# Side-chain swaps in a minibinder for molybdopterin synthase

The target was the catalytic subunit of a bacterial molybdopterin synthase: MRVRVQREDFDPGAEIAALTDGRTDIGAVVSFTGLVRARNEAAGVAAMTLEHYPGMTERELERIVAQAEDRWPLQGVRVIHRYGTLYPGDRIVLVVTASAHRAAAFEAADFLMDYLKTRAPFWKLEDREDGQTWVAARDSDDTAAERWRNTPPESA

The starting design was a minibinder of 77 residues: DEEELLERNAREAVRRARAAGLEVLEVFPSVFPGEDGSERLPVLLDVRDARGAFFVLYLYDPERDRLVERPVNQDLY

In silico complex, binder last:
Amino acid sequence: MRVRVQREDFDPGAEIAALTDGRTDIGAVVSFTGLVRARNEAAGVAAMTLEHYPGMTERELERIVAQAEDRWPLQGVRVIHRYGTLYPGDRIVLVVTASAHRAAAFEAADFLMDYLKTRAPFWKLEDREDGQTWVAARDSDDTAAERWRNTPPESA
Amino acid sequence: DEEELLERNAREAVRRARAAGLEVLEVFPSVFPGEDGSERLPVLLDVRDARGAFFVLYLYDPERDRLVERPVNQDLY
């Protein structure tokens, strides 16, 4: 599959191999792997937890990939983005582009990364400020959330 | 009730984005509280300004009965 949004780790080398195995029409492969950086200092070695909007995220990434495929002659594309709890050094995102031509592979990868760095619809669950909602939310909040969960709206 | 709250939050998010000079391209309102990280009733907006399109995230603060803007896509990689 061209696009995957998942908790599980991935293997960039295996993904490249899967795209190129048994093919002779690919002359160039470009890959980018994003890693979680150590935030360091004040918080020490803290995990980060990423949330996203299921369904919408995948649709948005498929849309971006389709735009790249429309603009460049690509023989393969992989975009994998993780969510959930990630630790420093963990892989977070993979972009692979494959083309007969070096320029197309590089340009498409650059296009995809520019898009992801500005529009990847993921957000952090902050352990202090953002967590205030889930740490501080209680009494009526928990009750309200429970009610919403049990009342499916919009049947009409 | 629940439906009214979700609709109100979505309208308020759009109003705040437009007041900030943003063009709202698409609205992703909360559907169900508590589904996989949705306990904070997120409203996600696809917006545009002179520099391009980006997402804006609002979470609901029930203690103060208001939306709080939170970062999205902040320096992930």

The site combined a nonpolar surface with a charged rim. The binder's strands lay across target Tyr53, Met56, Pro121 and Trp123 and formed salt bridges to target Arg59 and Arg119. In the binder's tail, Asn73 paired with the backbone of target Phe122, while Tyr77 sat among target His81, Ile92, Val93 and Met113.

All structures and outcomes here were predictions, with no affinity measurements behind them. Each candidate was made from, and compared with, the best design so far, called the parent sequence.

## Tyrosine in place of Phe32, methionine in place of Leu59, glycine in place of Arg70, tryptophan in place of Tyr77

With these swaps, the predicted association deteriorated. Binder Tyr32 and Met59 both reached target Trp123, but Trp77 lacked tyrosine's hydrogen bond to target His81, and the shifted binder lost its salt bridge from Asp46 to target Arg119. These losses may have outweighed the added packing, and the parent sequence stayed.

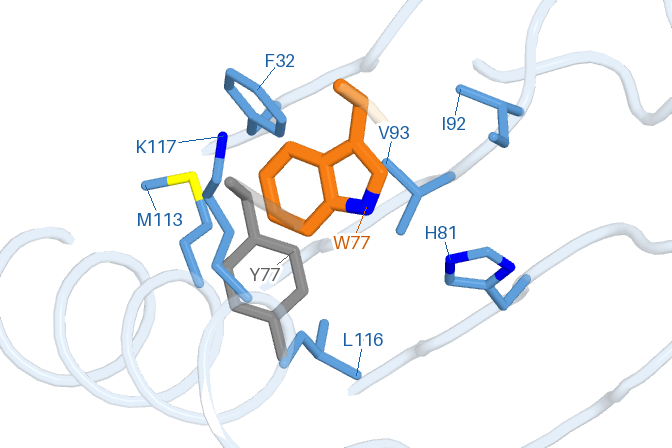
Tryptophan (orange) in place of Tyr77 (gray), with target residues in blue, including His81, Ile92 and Lys117. These views use one predicted model apiece and draw its polar contacts as dashes; the discussion ignores those that don't recur across predictions.

## Tryptophan in place of Tyr77

Alone, this swap made for an essentially unchanged binder in the model and was not kept. The indole gave up the hydrogen bond to target His81 but still rested against Ile92, Val93 and Leu116. This pocket apparently accepted either aromatic ring, so tryptophan by itself did not explain the previous decline.

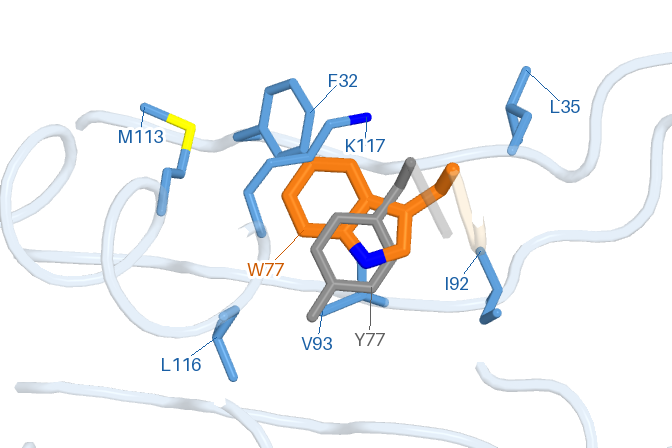
Tryptophan in place of Tyr77, among target Phe32, Ile92, Val93 and Leu116.

## Lysine in place of Pro29, glutamate in place of Arg40, alanine in place of Glu63 and Asn73

Predicted binding after these swaps was weaker. Binder Ala73 kept the backbone pairing with target Phe122 but had no side-chain amide to bond with the backbone of target Leu116 and Ala120. Binder Lys29 lost proline's backbone bond to target Tyr53, and Glu40 met both an attractive Arg128 and a repulsive Glu51 on the target. Any of these changes could have contributed.

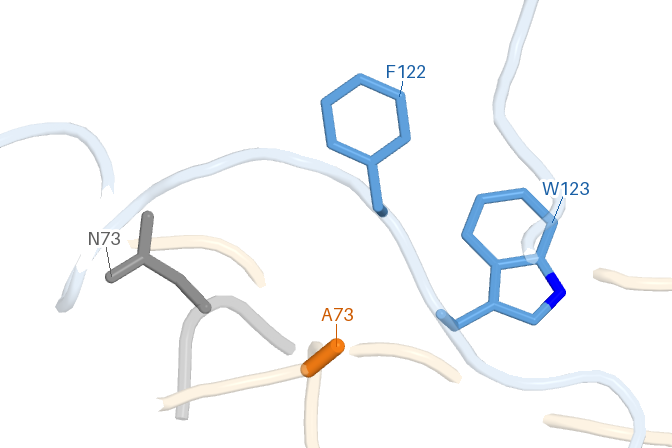
Alanine in place of Asn73, beside target Phe122 and Trp123.

## Histidine in place of Phe28

Introducing histidine increased the predicted affinity, and this candidate became the parent sequence. Like phenylalanine, it lay against target Tyr53 and Met56, and it added a backbone hydrogen bond to Tyr53. The binder also shifted, bringing its Ser30 and Phe32 onto that tyrosine. The smaller, more polar ring may have allowed a better seating.

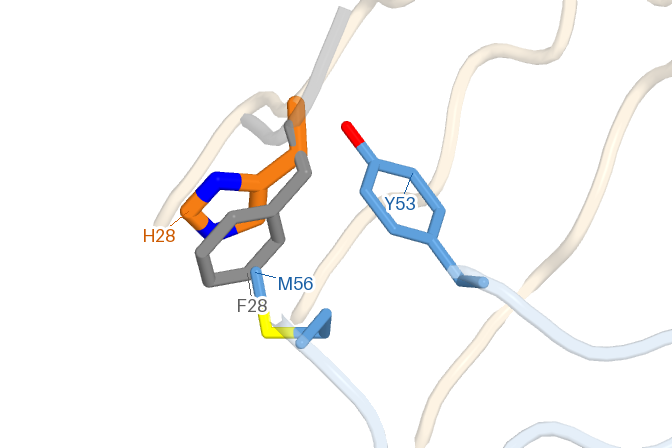
Histidine in place of Phe28, with target Tyr53 and Met56.

## Aspartate in place of Glu35, glutamate in place of Arg40, tyrosine in place of Phe55, tryptophan in place of Tyr58

With these swaps, the modelled association deteriorated sharply, and the binder could not be placed reliably. In the parent sequence, Glu35 and Arg40 had formed salt bridges with target Arg7 and Glu51, respectively. Shortening one side chain and reversing the other's charge plausibly spoiled that match, though no dependable structure confirmed it.

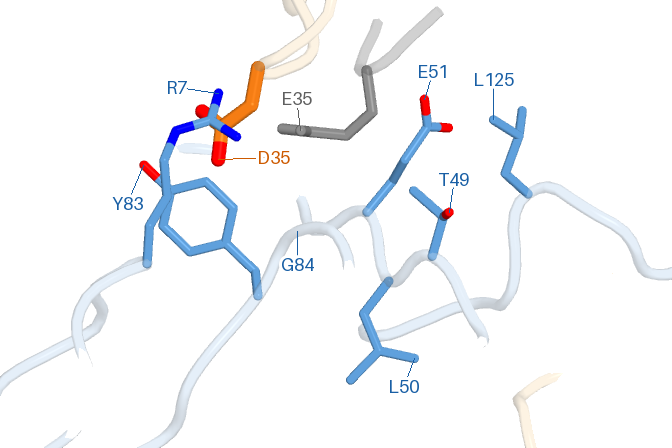
Aspartate in place of Glu35, overlaid on the parent pose near target Arg7, Glu51 and Tyr83.

## Proline in place of Ser30, methionine in place of Leu57, arginine in place of Glu69, asparagine in place of Gln74

This set made for a far worse predicted binder. Binder Met57 retained leucine's contact with target Trp123, but Arg69 lost glutamate's hold on target Trp134. Binder His28 also moved off target Tyr53 and Met56 toward Glu60 and Arg63, perhaps because proline constrained the nearby backbone.

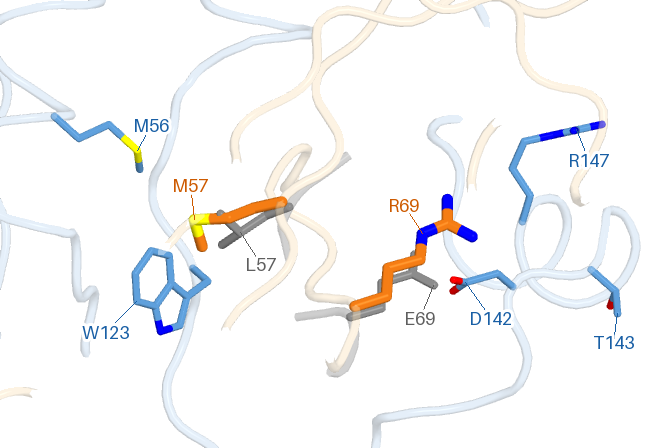
Arginine in place of Glu69 and methionine in place of Leu57, with target Met56, Trp123 and Asp142.

## Isoleucine in place of Pro42, glutamate in place of Asp49, phenylalanine in place of Gln74

Computed binding after these swaps was about the same, and none was kept. Binder Ile42 added packing against target Trp123, as did Phe74 against target Lys117, while Glu49 lost aspartate's salt bridge to target Arg138. Gains and losses may have cancelled.

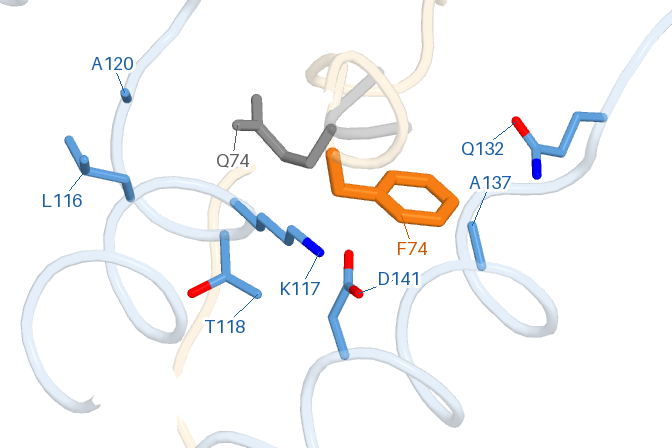
Phenylalanine in place of Gln74, near target Lys117 and Thr118.

## Serine in place of His28, leucine in place of Ser30 and Arg40, glutamine in place of Pro71

Introducing these swaps greatly decreased the predicted affinity and left no trustworthy bound arrangement. Binder His28 and Ser30 had touched target Tyr53, and Arg40 had paired with target Glu51, whereas Pro71 had only grazed the surface. Removing both a ring and a charge was a plausible cause.

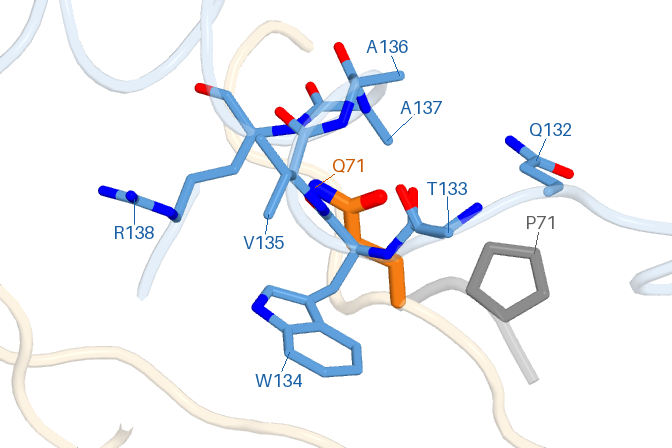
Glutamine in place of Pro71, overlaid on the parent pose near target Gln132, Trp134 and Ala136.

## Serine in place of Asp1, aspartate in place of Ser30, glutamate in place of Gln74, isoleucine in place of Leu76

With these swaps, the predicted association seemed to hold, and the parent sequence stayed. Binder Asp30 added a hydrogen bond to target Tyr53, and Ile76 exchanged target Met48 and Lys124 for Ile92 and Phe122. The other swapped residues made little or no contact. Losing the salt bridge from binder Asp49 to target Arg138 may have offset any gain.

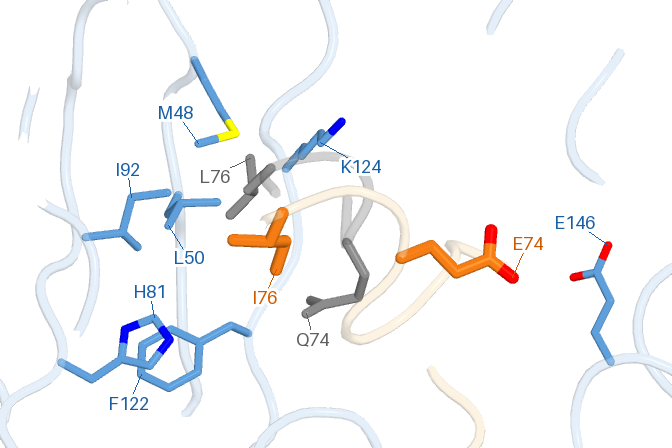
Isoleucine in place of Leu76 and glutamate in place of Gln74, with target Leu50, Ile92, Phe122 and Lys124.

## Arginine in place of Ala20, aspartate in place of Ser30, glutamate in place of Gln74

These swaps made for a better predicted binder, and all were carried forward. Binder Asp30 again hydrogen-bonded to target Tyr53, whose hydroxyl suits a carboxylate. Binder Glu74 only brushed target Lys124, and Arg20 had no stable partner. Since the previous candidate had the same new bond, it could not alone explain the gain; adding Arg20 or retaining binder Asp1 and Leu76 may have mattered.

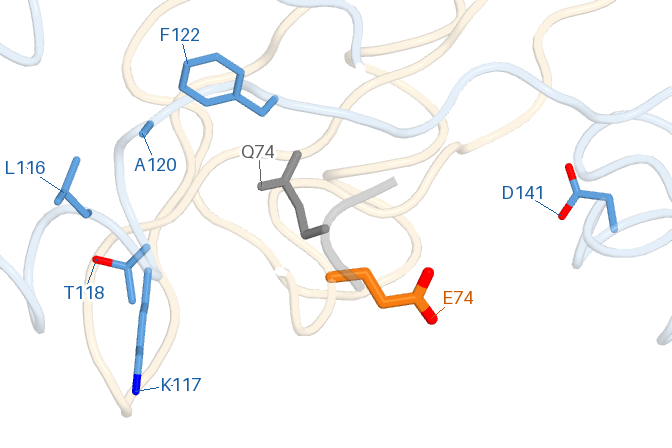
Glutamate in place of Gln74, near target Lys117, Thr118 and Phe122.

## Histidine in place of Arg16, glutamate in place of Asp46 and Leu57

Predicted binding after these swaps was much weaker. Binder Asp46 had paired with target Arg119, but the longer Glu46 sat by the like charge of target Glu60. Binder Glu57 bonded to target Tyr53 yet put a charge against Trp123, where leucine had been, probably at a cost in lost hydration. The shifted binder also withdrew its His28 and Asp30 from target Tyr53.

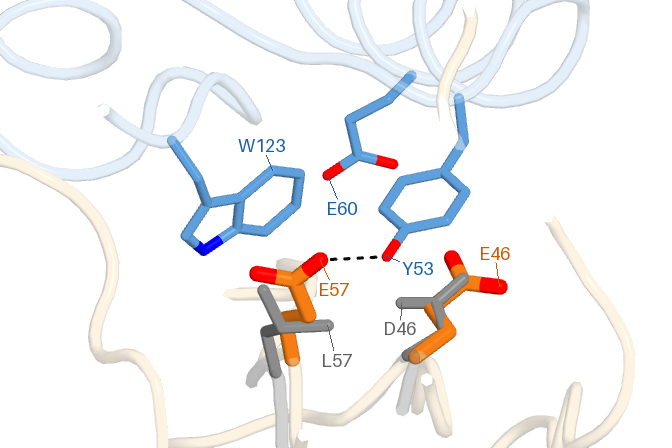
Glutamate in place of Leu57 and Asp46, with target Tyr53, Glu60 and Trp123.

## Glutamine in place of Leu59

Introducing glutamine greatly decreased the computed affinity. Both side chains merely skimmed target Trp123, so direct contacts explained little. Binder Val68 lost its contact with target Trp134, suggesting that leucine had supported the neighboring nonpolar surface in a way an amide could not.

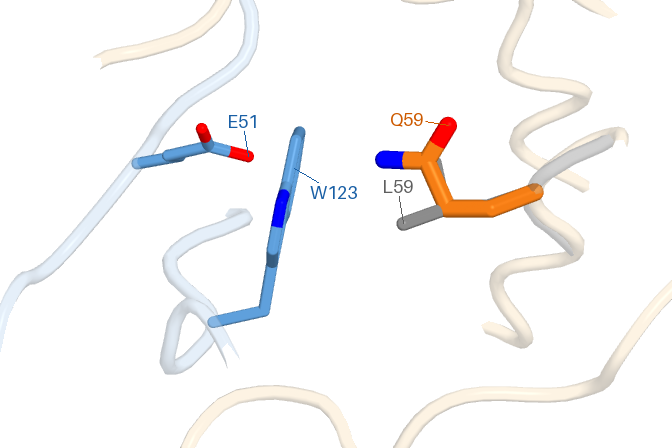
Glutamine in place of Leu59, near target Glu51 and Trp123.

## Glutamine in place of Arg40, tryptophan in place of Phe55, isoleucine in place of Leu67, asparagine in place of Leu76

With these swaps, the modelled association deteriorated severely. Binder Gln40 lost the salt bridge to target Glu51, and the bulkier Trp55 left target Pro121 while reaching Met56. In the binder's tail, Asn76 lost target Leu50 and Tyr77 lost target His81. The damage appeared spread across the interface.

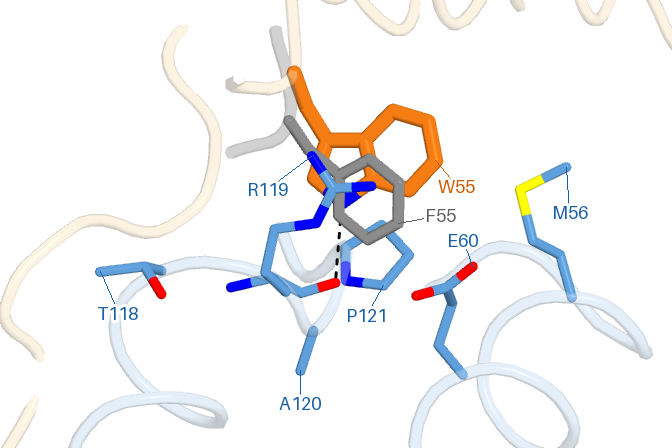
Tryptophan in place of Phe55, with target Met56, Glu60, Arg119 and Pro121.

## Aspartate in place of Glu35

On its own, this swap made for a far worse binder in the prediction. Aspartate preserved the salt bridge to target Arg7 and the backbone bond to target Glu51 but, being one methylene shorter, no longer lay against target Tyr83 and Gly84. Reach therefore seemed to matter as well as charge. This swap may also have hurt the earlier combination that contained it.

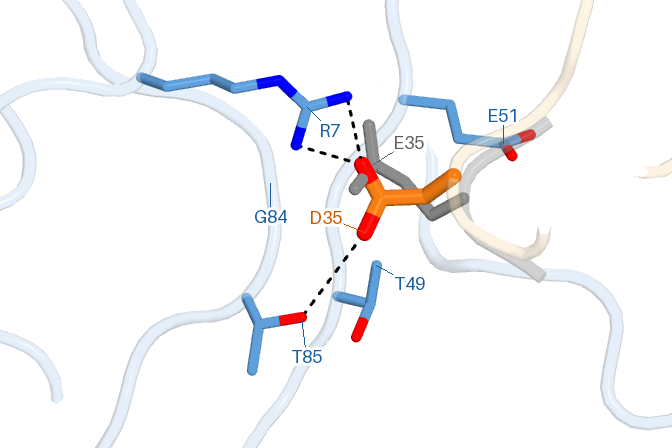
Aspartate in place of Glu35, with target Arg7, Thr49, Glu51 and Gly84.

## Arginine in place of Glu35, isoleucine in place of Val68, tyrosine in place of Asn73

Expected binding after these swaps was much weaker, and no reliable complex emerged. Binder Arg35 would have faced the like charge of target Arg7, and Tyr73 removed the small amide that had bonded to the backbone of target Leu116 and Lys117. Either seemed more disruptive than enlarging binder Val68 beside target Trp134, though none was tested alone.

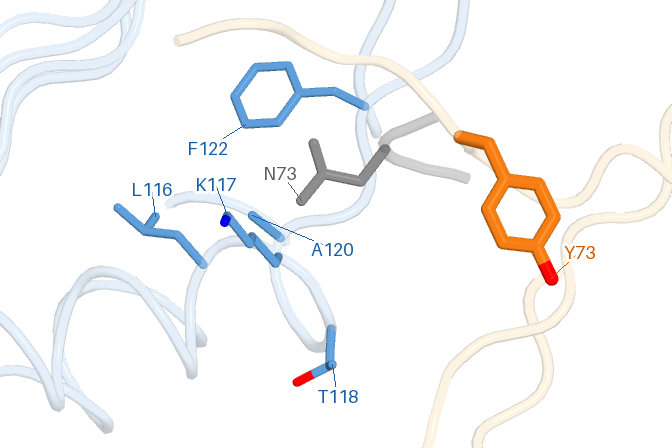
Tyrosine in place of Asn73, overlaid on the parent pose near target Leu116, Lys117 and Phe122.

## Leucine in place of Glu2 and Phe55, alanine in place of Glu4, tyrosine in place of Leu41

Introducing these swaps increased the predicted affinity, and all entered the parent sequence. Binder Leu55 kept phenylalanine's contacts with target Glu60, Arg119 and Pro121 and added a backbone-to-backbone hydrogen bond with target Thr118. Elsewhere, binder Glu26 gained a salt bridge to target Arg63. The smaller side chain may have let the strand settle closer, although the other swaps, which made no lasting contact, could have helped indirectly.

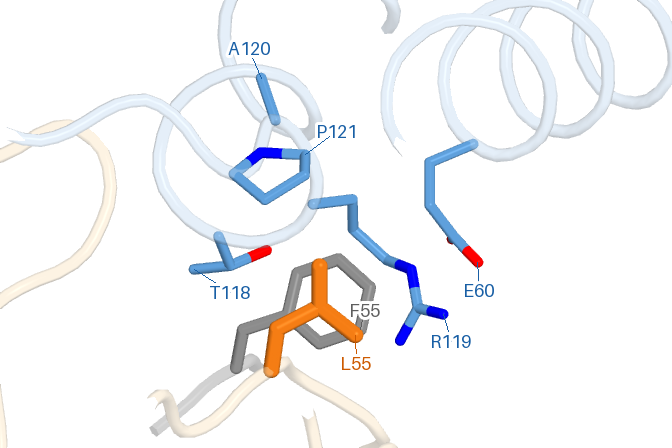
Leucine in place of Phe55, with target Glu60, Thr118, Arg119 and Pro121.

## Alanine in place of Glu7

With alanine here, the computed association seemed to hold, and the swap was not kept. Neither side chain engaged the target from this position in the binder's helix, which probably explained the indifference.

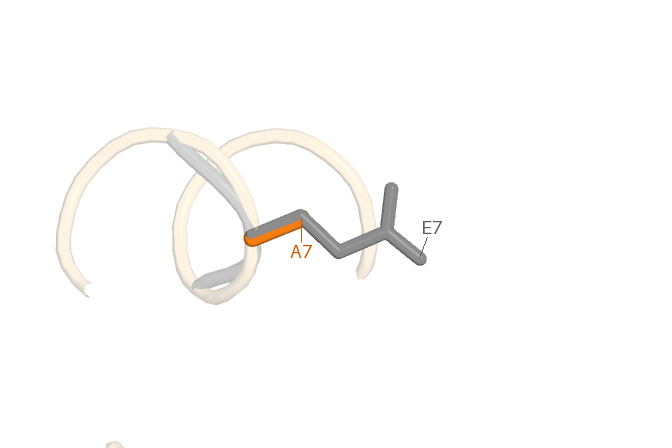
Alanine in place of Glu7, with no target residue near enough to draw.

## Phenylalanine in place of His28, lysine in place of Arg40, alanine in place of Asn73

These swaps made for a far worse modelled binder. Binder Phe28 still covered target Tyr53 and Met56, and Lys40 still paired with target Glu51. However, binder Ala73 lost the bond to the backbone of target Leu116, and the salt bridges to target Arg63 and Arg119 disappeared as the binder moved. The missing amide was again a suspect, without being isolated.

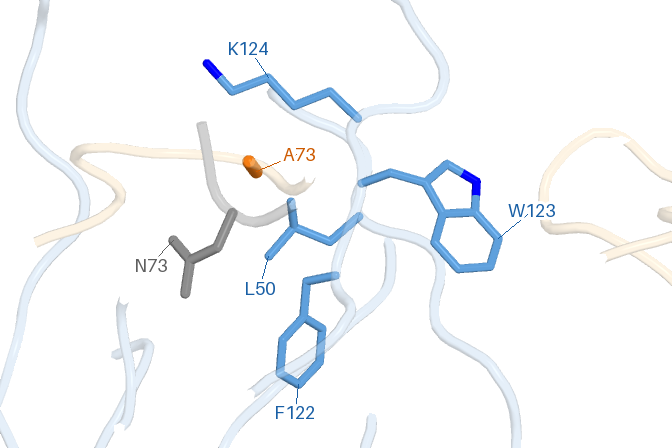
Alanine in place of Asn73, near target Leu50, Phe122 and Lys124.

## Asparagine in place of Asp36

Predicted binding after this swap was much weaker. Binder Asp36 had sat near the like charge of target Glu51, so a neutral amide might have been expected to help. Instead, Asn36 lightly touched target Gly131 and Gln132, and the binder shifted, parting its His28 from target Tyr53 and its Glu26 from target Arg63. The local contacts did not explain that movement.

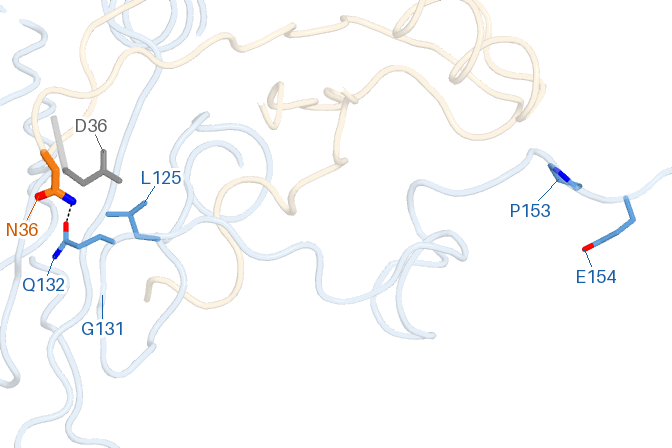
Asparagine in place of Asp36, near target Leu125, Gly131 and Gln132.

## The resulting design

The best design carried leucine in place of Glu2 and Phe55, alanine in place of Glu4, arginine in place of Ala20, histidine in place of Phe28, aspartate in place of Ser30, tyrosine in place of Leu41 and glutamate in place of Gln74. It was predicted to bind far better than the start, with a confidently modelled interface.

Its sequence was: DLEALLERNAREAVRRARARGLEVLEVHPDVFPGEDGSERYPVLLDVRDARGAFLVLYLYDPERDRLVERPVNEDLY

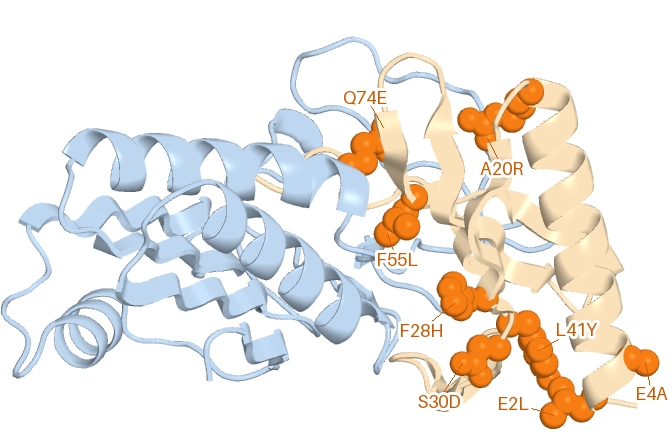
The whole final complex, with the target pale blue, the binder pale orange and side chains differing from the start as orange spheres.

## What the target asked of a binder

At the center, the predictions favored close coverage of target Tyr53, Met56 and Trp123. Histidine suited binder position 28, with a hydrogen-bonding aspartate at 30 and nonpolar side chains at 32, 42, 44, 57 and 59. Leucine at 55 accompanied a gain, whereas larger rings appeared only in poorer combinations.

In the binder's tail, the favored designs kept a small amide at 73 for the target backbone, a nonpolar residue at 76 and an aromatic ring at 77. Around the rim, they placed binder Glu26, Glu35 and Asp46 against target arginines, and binder Arg40 against target Glu51.

The clearest changes to avoid came from single swaps in the binder: shortening Glu35, neutralizing Asp36 with asparagine and making Leu59 polar with glutamine. Combined swaps also argued, less directly, against replacing Arg40 or Asn73 or putting a charge at 57. Even chemically modest changes could carry a large predicted cost.